Side-chain chemistry at the interface of a minibinder with Cas2

The site on the CRISPR-associated endonuclease Cas2 from Enterococcus cecorum posed a problem of mixed chemistry. Its strands presented leucines, tyrosines and a cysteine alongside acidic side chains, while an adjoining loop and helix were rich in arginine. A binder had to cover the nonpolar surface without burying charges or hydrogen-bonding groups unpaired.

Target sequence: MMLLVCFDLPRDTKEKRKDARKFRQRLLDMGFTLKQYSLYERPIQRSDVKEKIIAELTEKLPKYGLITVYTLPDDVNDEQLQILGENAVKKSSRFAKFVIL

Starting sequence of the 74-residue binder: DDPDDESPWRKFKDPEDRALYMEAMTLLYIAARTKDPERAQEYLSEALRRLRKLIKKGMSIEEAASLVAAAMSQ

Structure prediction before any mutation:
């Protein structure tokens, strides 16, 4: 089982840039590995590890941006894929959009 | 020191366009790693749908083709 996290976090102010770096560092501290631009991957063996990781991510979400989480099973086609084309950060939104697939 | 500052979608001002780009790259990554060819095609189709929307908004066909080629070579 593989957990993927990808994100589009704003960096147009010092505060937002600091928040984006903190989020990236938390992924690294949690055992994620960078695979491509803003896409981080971690193998997981059990679903309770997945639930723990998701809980830790949601505990300290950045204030703005889009964060998407994918779960890919090793031996089965991923039918949990959600349509992400509708997940845009609205200009007036005060909260990041967090999507679990 | 932060590789995510170089994310290619940062050139787009519209957050919806950035999301399309990011999602397309992620779907291509997943497609290249999916063992079942039917599911890989579904992920690829979803990536291409997003790239076509970006082309309508000014992304070059050459850039879109480069993204697909890079994903398939990994």
């Amino acid at each position: 089982m593989m957990l993927l996290v990808c994100f589009d976090l704003p960096r147009d102010t010092k505060e937002k840039r600091k928040d984006a770096r903190k989020f990236r560092q938390r992924l690294l501290d949690m055992g994620f590995t960078l695979k491509q631009y803003s896409l981080y991957e971690r193998p997981i063996q059990r679903s309770d590890v997945k639930e723990k990781i998701i809980a830790e991510l949601t505990e300290k979400l950045p204030k703005y941006g889009l964060i998407t989480v994918y779960t890919l099973p090793d031996d089965v086609n991923d039918e949990q894929l959600q349509i992400l084309g509708e997940n845009a950060v609205k200009k007036s939104s005060r909260f990041a959009k967090f999507v679990i697939l | 020191d932060d590789p995510d500052d170089e994310s290619p979608w940062r050139k787009f001002k519209d957050p919806e366009d950035r999301a399309l780009y990011m999602e397309a790259m992620t779907l291509l990554y997943i497609a290249a790693r999916t063992k079942d060819p039917e599911r890989a095609q579904e992920y690829l189709s979803e990536a291409l749908r997003r790239l076509r929307k970006l082309i309508k908004k000014g992304m070059s066909i050459e850039e879109a083709a480069s993204l697909v080629a890079a994903a398939m070579s990994q």

The binder met this site with an acidic N-terminal loop and its first two helices. All structures were computed, and every effect on binding described here came from a calculated assessment of the interface rather than from an experiment. Each variant was made from, and compared with, the best design up to that point, called the parent sequence. Edits always refer to the binder.

1. E6V replaced a loop glutamate that lay against the target's Tyr37. The variant scored below the parent sequence and was dropped. Valine still touched Tyr37, but the pose shifted, and binder Asp4 lost its salt bridge to target Arg24 and its hydrogen bonds to Tyr40 and the Ser38 backbone. The cost probably arose there.

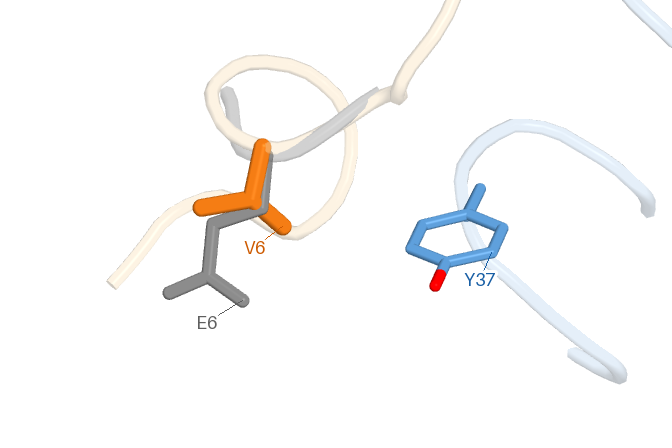
E6V beside target Tyr37, with the old side chain gray, the new one orange and target residues blue. These views use one predicted model apiece and draw its polar contacts as dashes; the discussion ignores those that don't recur across predictions.

2. T26V exchanged a hydroxyl for a methyl in the first helix, where threonine rested on the target's Cys6 and Tyr70. This variant was predicted to bind worse. Valine kept both partners, while binder Asp4 gave up its hydrogen bonds to target Ser38. Nothing local explained the result, which may have reflected the altered loop contacts.

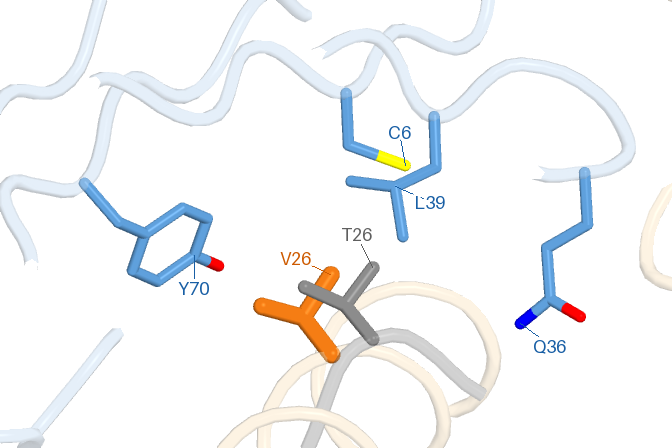
T26V with target Cys6, Gln36, Leu39 and Tyr70.

3. D36W put a large aromatic ring in place of a loop aspartate that had no consistent contact with the target. The variant scored about level with the parent sequence, which was retained. Tryptophan reached the target's Asn77, but resting on this polar side chain apparently added little.

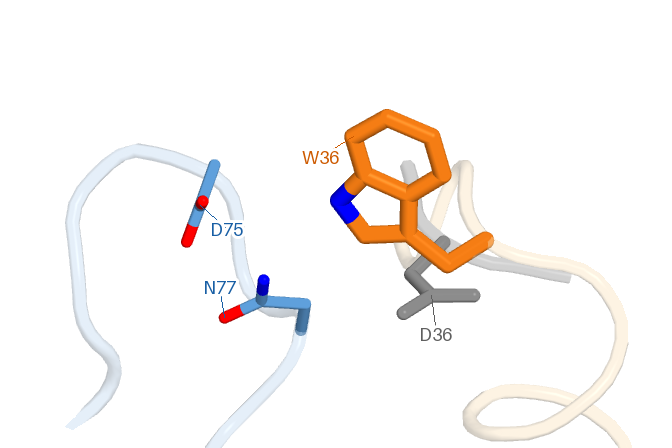
D36W near target Asp75 and Asn77.

4. A19S added a hydroxyl to a first-helix alanine that only grazed the target's Leu66. By the model, the variant was less likely to bind. Serine made the same marginal contact, so the contacts offered no explanation, although its weaker preference for helices may have contributed.

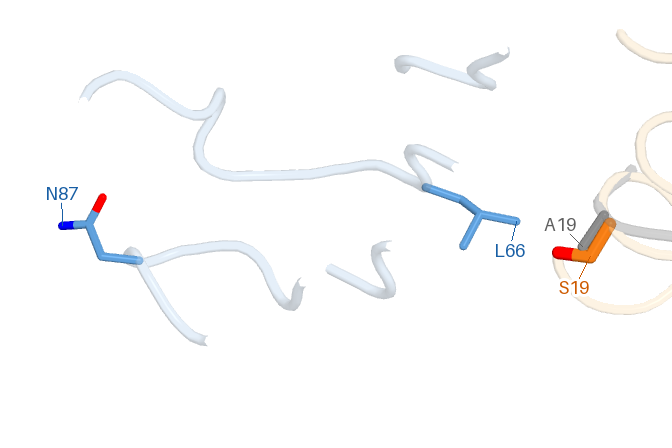
A19S near target Leu66 and Asn87.

5. M25V+Y43N altered two helices. Met25 had hydrogen-bonded through its backbone to the target's Gln36, and Tyr43 had leaned on the target's Leu81. The variant scored far below the parent sequence, and no reliable pose emerged. Valine branches close to the backbone and asparagine offers little nonpolar surface, so either might have disturbed the fit, but their effects could not be separated.

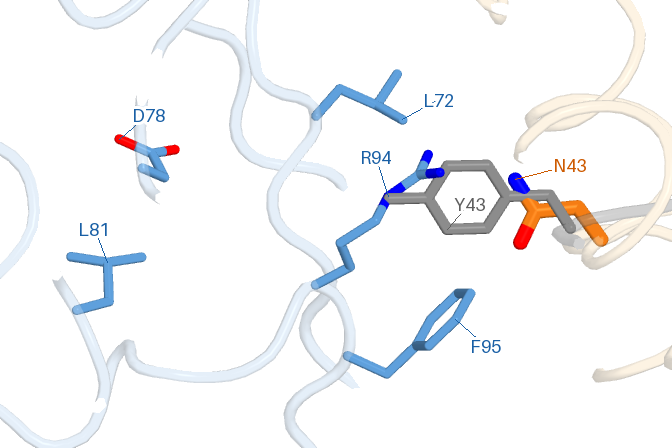
Y43N with target Leu72, Asp78, Leu81, Arg94 and Phe95.

6. D4Y replaced a loop aspartate that formed a salt bridge with the target's Arg24, hydrogen-bonded to Ser38 and Tyr40, and lay against Phe7. The variant was predicted to bind far worse, and the model could not place it with confidence. A bulky, neutral ring presumably could not stand in for a compact carboxylate surrounded by hydrogen-bond donors.

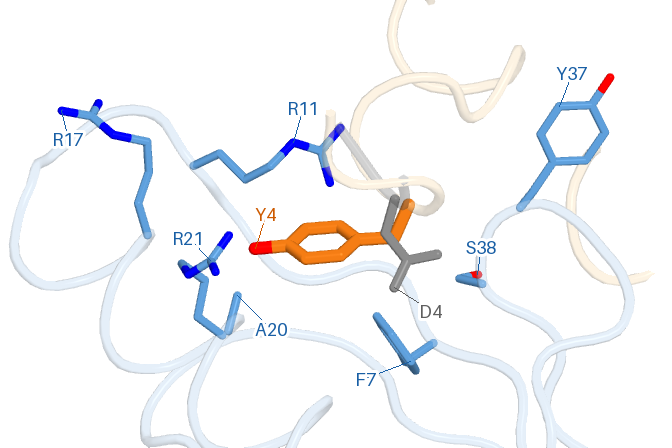
D4Y with target Phe7, Arg11, Tyr37 and Ser38 among the surrounding residues.

7. I30M+Y43L changed two hydrophobic contacts, Ile30 on the target's Leu4, Tyr70 and Leu72, and Tyr43 on its Leu81. The pair scored below the parent sequence. Methionine kept isoleucine's partners, whereas leucine no longer held steady contact with the target. The pose also moved, breaking the salt bridge from binder Asp4 to target Arg24. Leucine may have been too short, though neither edit was tested alone.

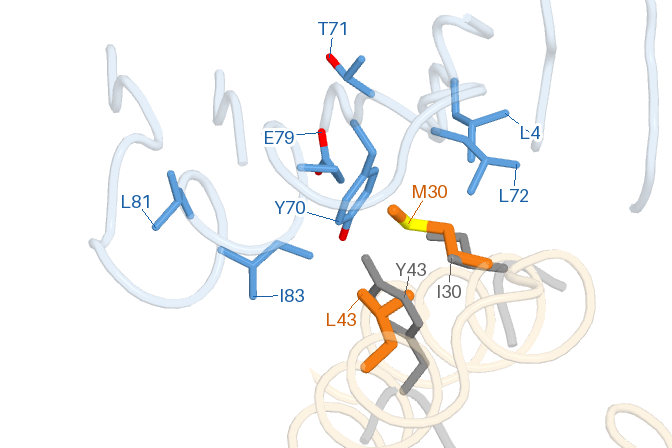
I30M+Y43L with target residues including Leu4, Tyr70, Leu72 and Leu81.

8. E6W+R33Y introduced two aromatic residues, replacing the glutamate on the target's Tyr37 and an arginine paired with the target's Glu41. The model judged this variant less likely to bind. In a shifted pose, tryptophan stayed on Tyr37, tyrosine met the target's Met2 and Leu72, and binder Asp2 and Asp5 gained salt bridges to target Arg21. These gains may not have repaid the lost pairing with Glu41, but the tryptophan could also have been responsible.

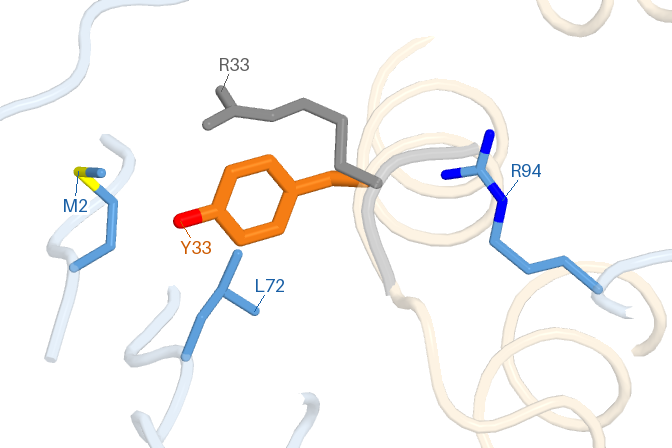
R33Y with target Met2, Leu72 and Arg94, the old binder laid onto the new pose.

9. D1V+R18L removed two charges. Asp1 had no regular partner on the target, while Arg18, in the first helix, lay against the target's Asp8 and formed a salt bridge with it. The variant fell far below the parent sequence in score and yielded no dependable pose. Loss of the salt bridge was the likelier cause, since leucine cannot compensate a carboxylate, but that edit was not isolated.

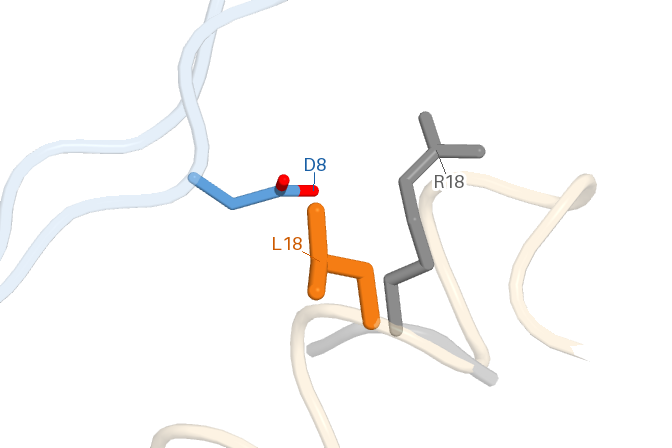
R18L beside target Asp8, the variant laid onto the earlier design's pose.

10. R49K swapped one basic residue for another at a second-helix position that did not steadily touch the target. Predicted binding was essentially unchanged, and the parent sequence stood. Lysine made no lasting contact either, as expected for a conservative edit outside the interface.

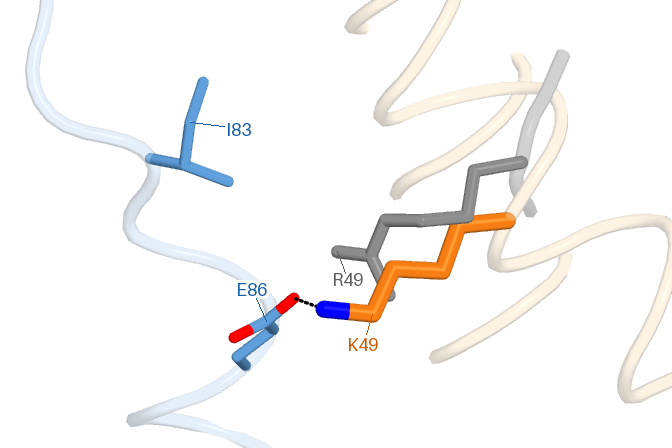
R49K with target Ile83 and Glu86.

11. E6K+W9M changed the N-terminal loop at two positions. Glu6 had touched the target's Tyr37, while Trp9 had hydrogen-bonded to the target's Asp8 and lain across Asp8, Tyr37 and Ser38. The variant scored above the parent sequence and replaced it. Lysine remained on Tyr37, and methionine touched only Asp8. Binder Arg10 gained a salt bridge to Asp8, and binder Asp2 and Pro3 reached target Arg21 and Tyr37 respectively, although hydrogen bonds to the Ser38 side chain were lost. Removing the bulky ring may have let the loop settle differently, but the credit belonged to the pair.

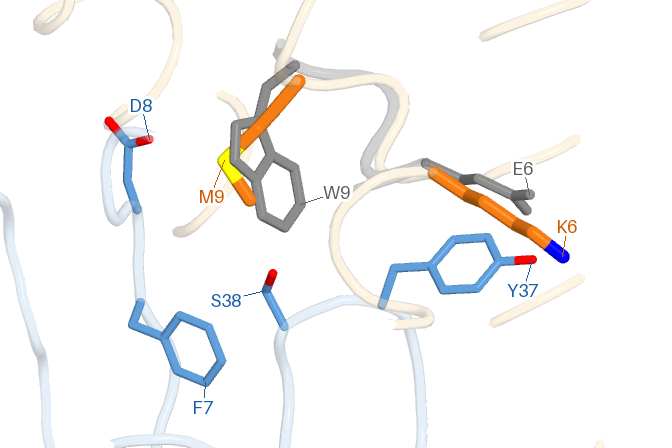
E6K+W9M with target Phe7, Asp8, Tyr37 and Ser38.

12. D5M+L67Y replaced a loop aspartate that formed a salt bridge with the target's Arg11, and a third-helix leucine that just brushed the target's Gln36. The variant was predicted to bind much worse than the new parent sequence. Methionine touched Arg11 without balancing its charge, tyrosine found no steady partner, and binder Asp2 lost its salt bridge to target Arg24. Weaker charge pairing was a plausible cause, though the tyrosine may have contributed.

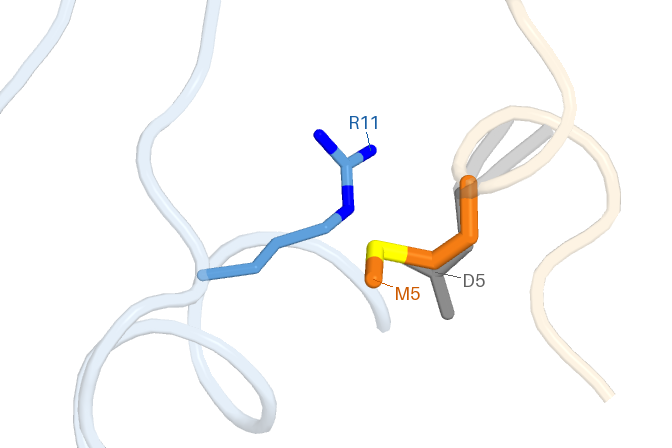
D5M beside target Arg11.

13. M25Q+E42A changed a methionine resting on the target's Gln36 and Leu39, and a glutamate without a stable contact. The variant scored about the same as the parent sequence and was not kept. Glutamine retained both partners and hydrogen-bonded to Gln36 and the target's Tyr37 backbone, while alanine only skimmed the target's Leu81. The new bonds may merely have repaid the cost of removing an amide from water.

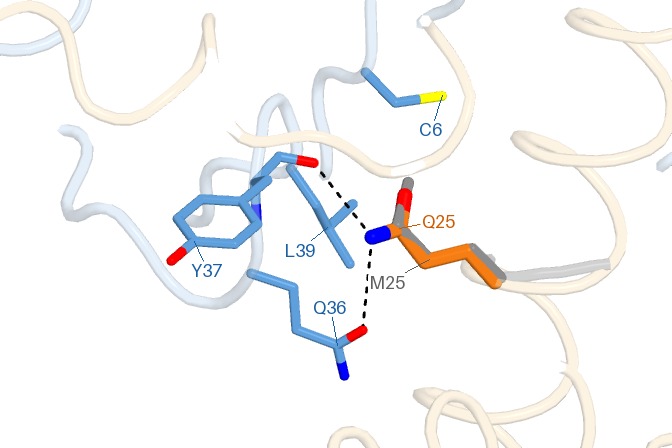
M25Q with target Cys6, Gln36, Tyr37 and Leu39.

14. T26V was tried again, now alongside Lys6 and Met9, in a design where the threonine touched only the target's Tyr70. This time the variant was predicted to bind better, and it became the parent sequence. Valine contacted both Cys6 and Tyr70, and binder Tyr29 reached target Leu72, although contacts with target Leu4 and Leu39 thinned. Here valine restored a Cys6 contact, whereas in variant 2 threonine had already made it. That difference, together with the changed loop, may explain the opposite outcomes.

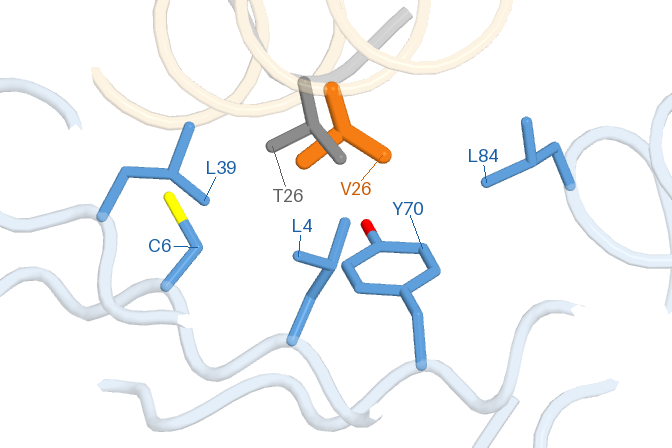
T26V with target Leu4, Cys6, Leu39, Tyr70 and Leu84.

15. D4E+Y43M lengthened the aspartate that engaged the target's Phe7, Arg24, Ser38 and Tyr40. It also replaced a tyrosine that by now lay on the target's Val76, Gln80 and Leu81 and hydrogen-bonded to the Asn77 backbone. The variant was less likely to bind, by the model. Glutamate still hydrogen-bonded to Ser38 and Tyr40 but missed the Arg24 salt bridge, and methionine kept only Leu81. Either loss could have accounted for the decline.

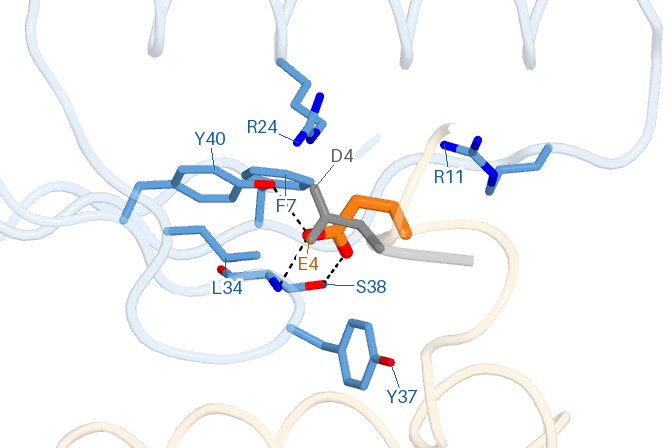
D4E with target residues including Phe7, Arg24, Ser38 and Tyr40.

16. M25Q was next made alone, at a methionine whose only remaining contact was the target's Gln36. The variant scored on a par with the parent sequence, so methionine stayed. Glutamine traded that contact for a hydrogen bond to the target's Tyr37 backbone. Together with variant 13, this suggested that a long, unbranched side chain could be either polar or nonpolar here.

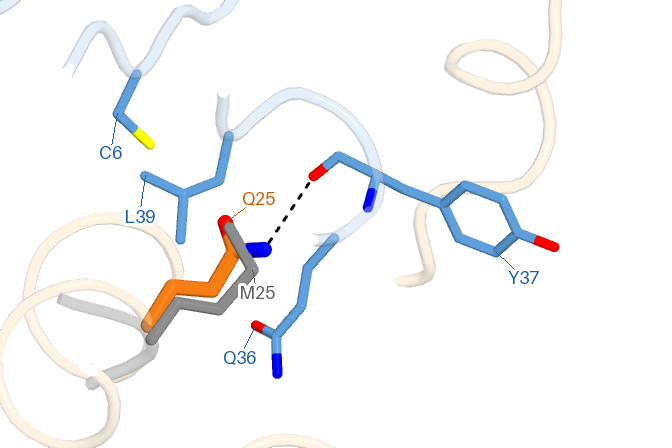
M25Q shown with target Cys6, Gln36, Tyr37 and Leu39.

17. D4Q substituted a longer, neutral amide for the aspartate linked to the target's Arg24, Ser38 and Tyr40. The variant scored far below the parent sequence. Glutamine stayed against the target's Phe7 but left those polar partners, instead touching Arg11 and hydrogen-bonding to the Leu9 backbone. Read with the tyrosine and glutamate variants, this implied that the position needed a negative charge and probably aspartate's short reach as well.

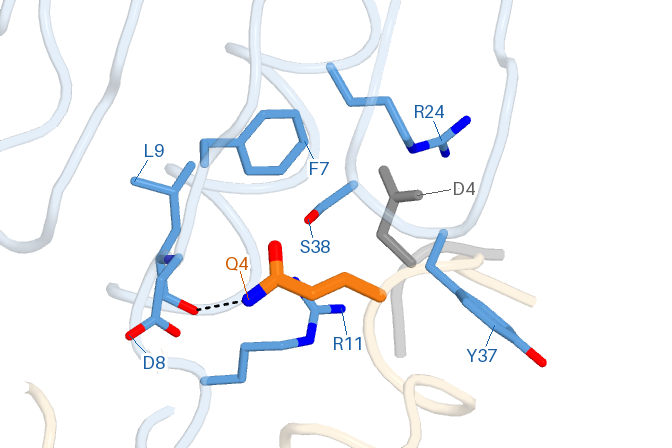
D4Q with target residues including Phe7, Leu9, Arg11, Arg24 and Ser38.

18. T34S removed a methyl group from a loop threonine in glancing contact with the target's Val76. The model found the variant about as likely to bind as the parent sequence, which was kept. Serine touched Val76 just as lightly, suggesting that the methyl had contributed little.

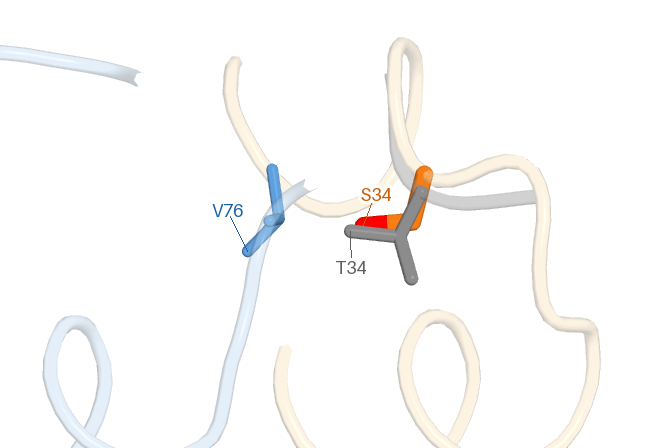
T34S beside target Val76.

19. L27A shortened a first-helix leucine that rested on the target's Leu84. Predicted binding hardly changed, and the edit was not carried forward. Alanine scarcely reached Leu84, while binder Met25 and Tyr29 regained contact with target Leu39. The leucine's contact was either of minor value or offset by this adjustment.

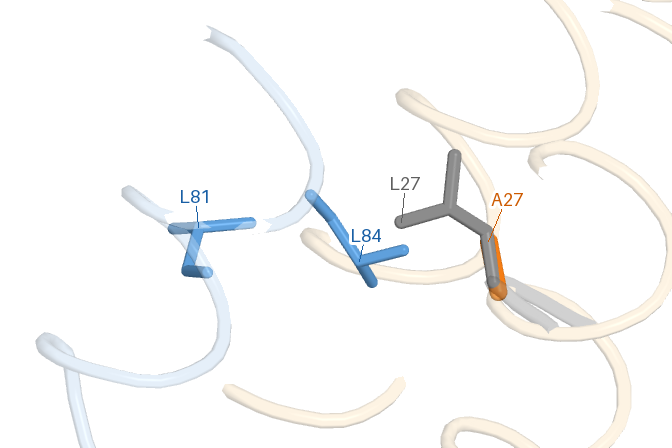
L27A with target Leu81 and Leu84.

The best design overall was variant 14, which carried E6K+W9M+T26V. It scored far above the starting design, and its interface was predicted with confidence.

Final sequence: DDPDDKSPMRKFKDPEDRALYMEAMVLLYIAARTKDPERAQEYLSEALRRLRKLIKKGMSIEEAASLVAAAMSQ

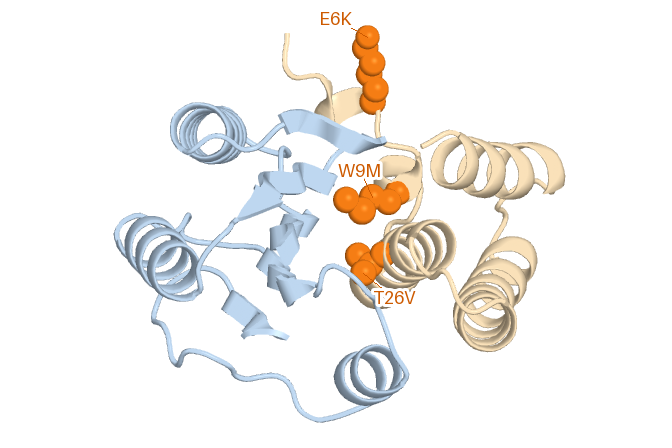
The whole final complex, with the target pale blue, the binder pale orange and the side chains that differ from the start as orange spheres.

The predictions favored, most clearly, an aspartate at binder position 4, where a short carboxylate could engage the target's Arg24, Tyr40 and Ser38 backbone together. They also favored complementary charges elsewhere: binder Asp5 against target Arg11, binder Arg18 against target Asp8, and binder Arg33 against target Glu41. That evidence was weaker, because each of these residues was removed only alongside another edit. Lys6 and Met9 were favored as a pair, in a loop that also brought binder Arg10 to target Asp8.

Over the target's strands, the favored design placed nonpolar or aromatic side chains at binder positions 22, 26, 29 and 30, covering target Leu4, Cys6, Leu66, Tyr70 and Leu72. Valine at 26 was preferred only once the loop had changed. Tyrosine at 43 offered both a ring for target Leu81 and a hydrogen bond to the Asn77 backbone, and every variant lacking it scored lower, though each carried a second edit. Binder positions 25, 27, 34, 36 and 49 tolerated at least one substitution without predicted gain. The changes to avoid, by the model, were neutral or longer residues at position 4, hydrophobic replacements for paired charges, and the lone edits E6V and A19S, which scored lower even though their own contacts were preserved.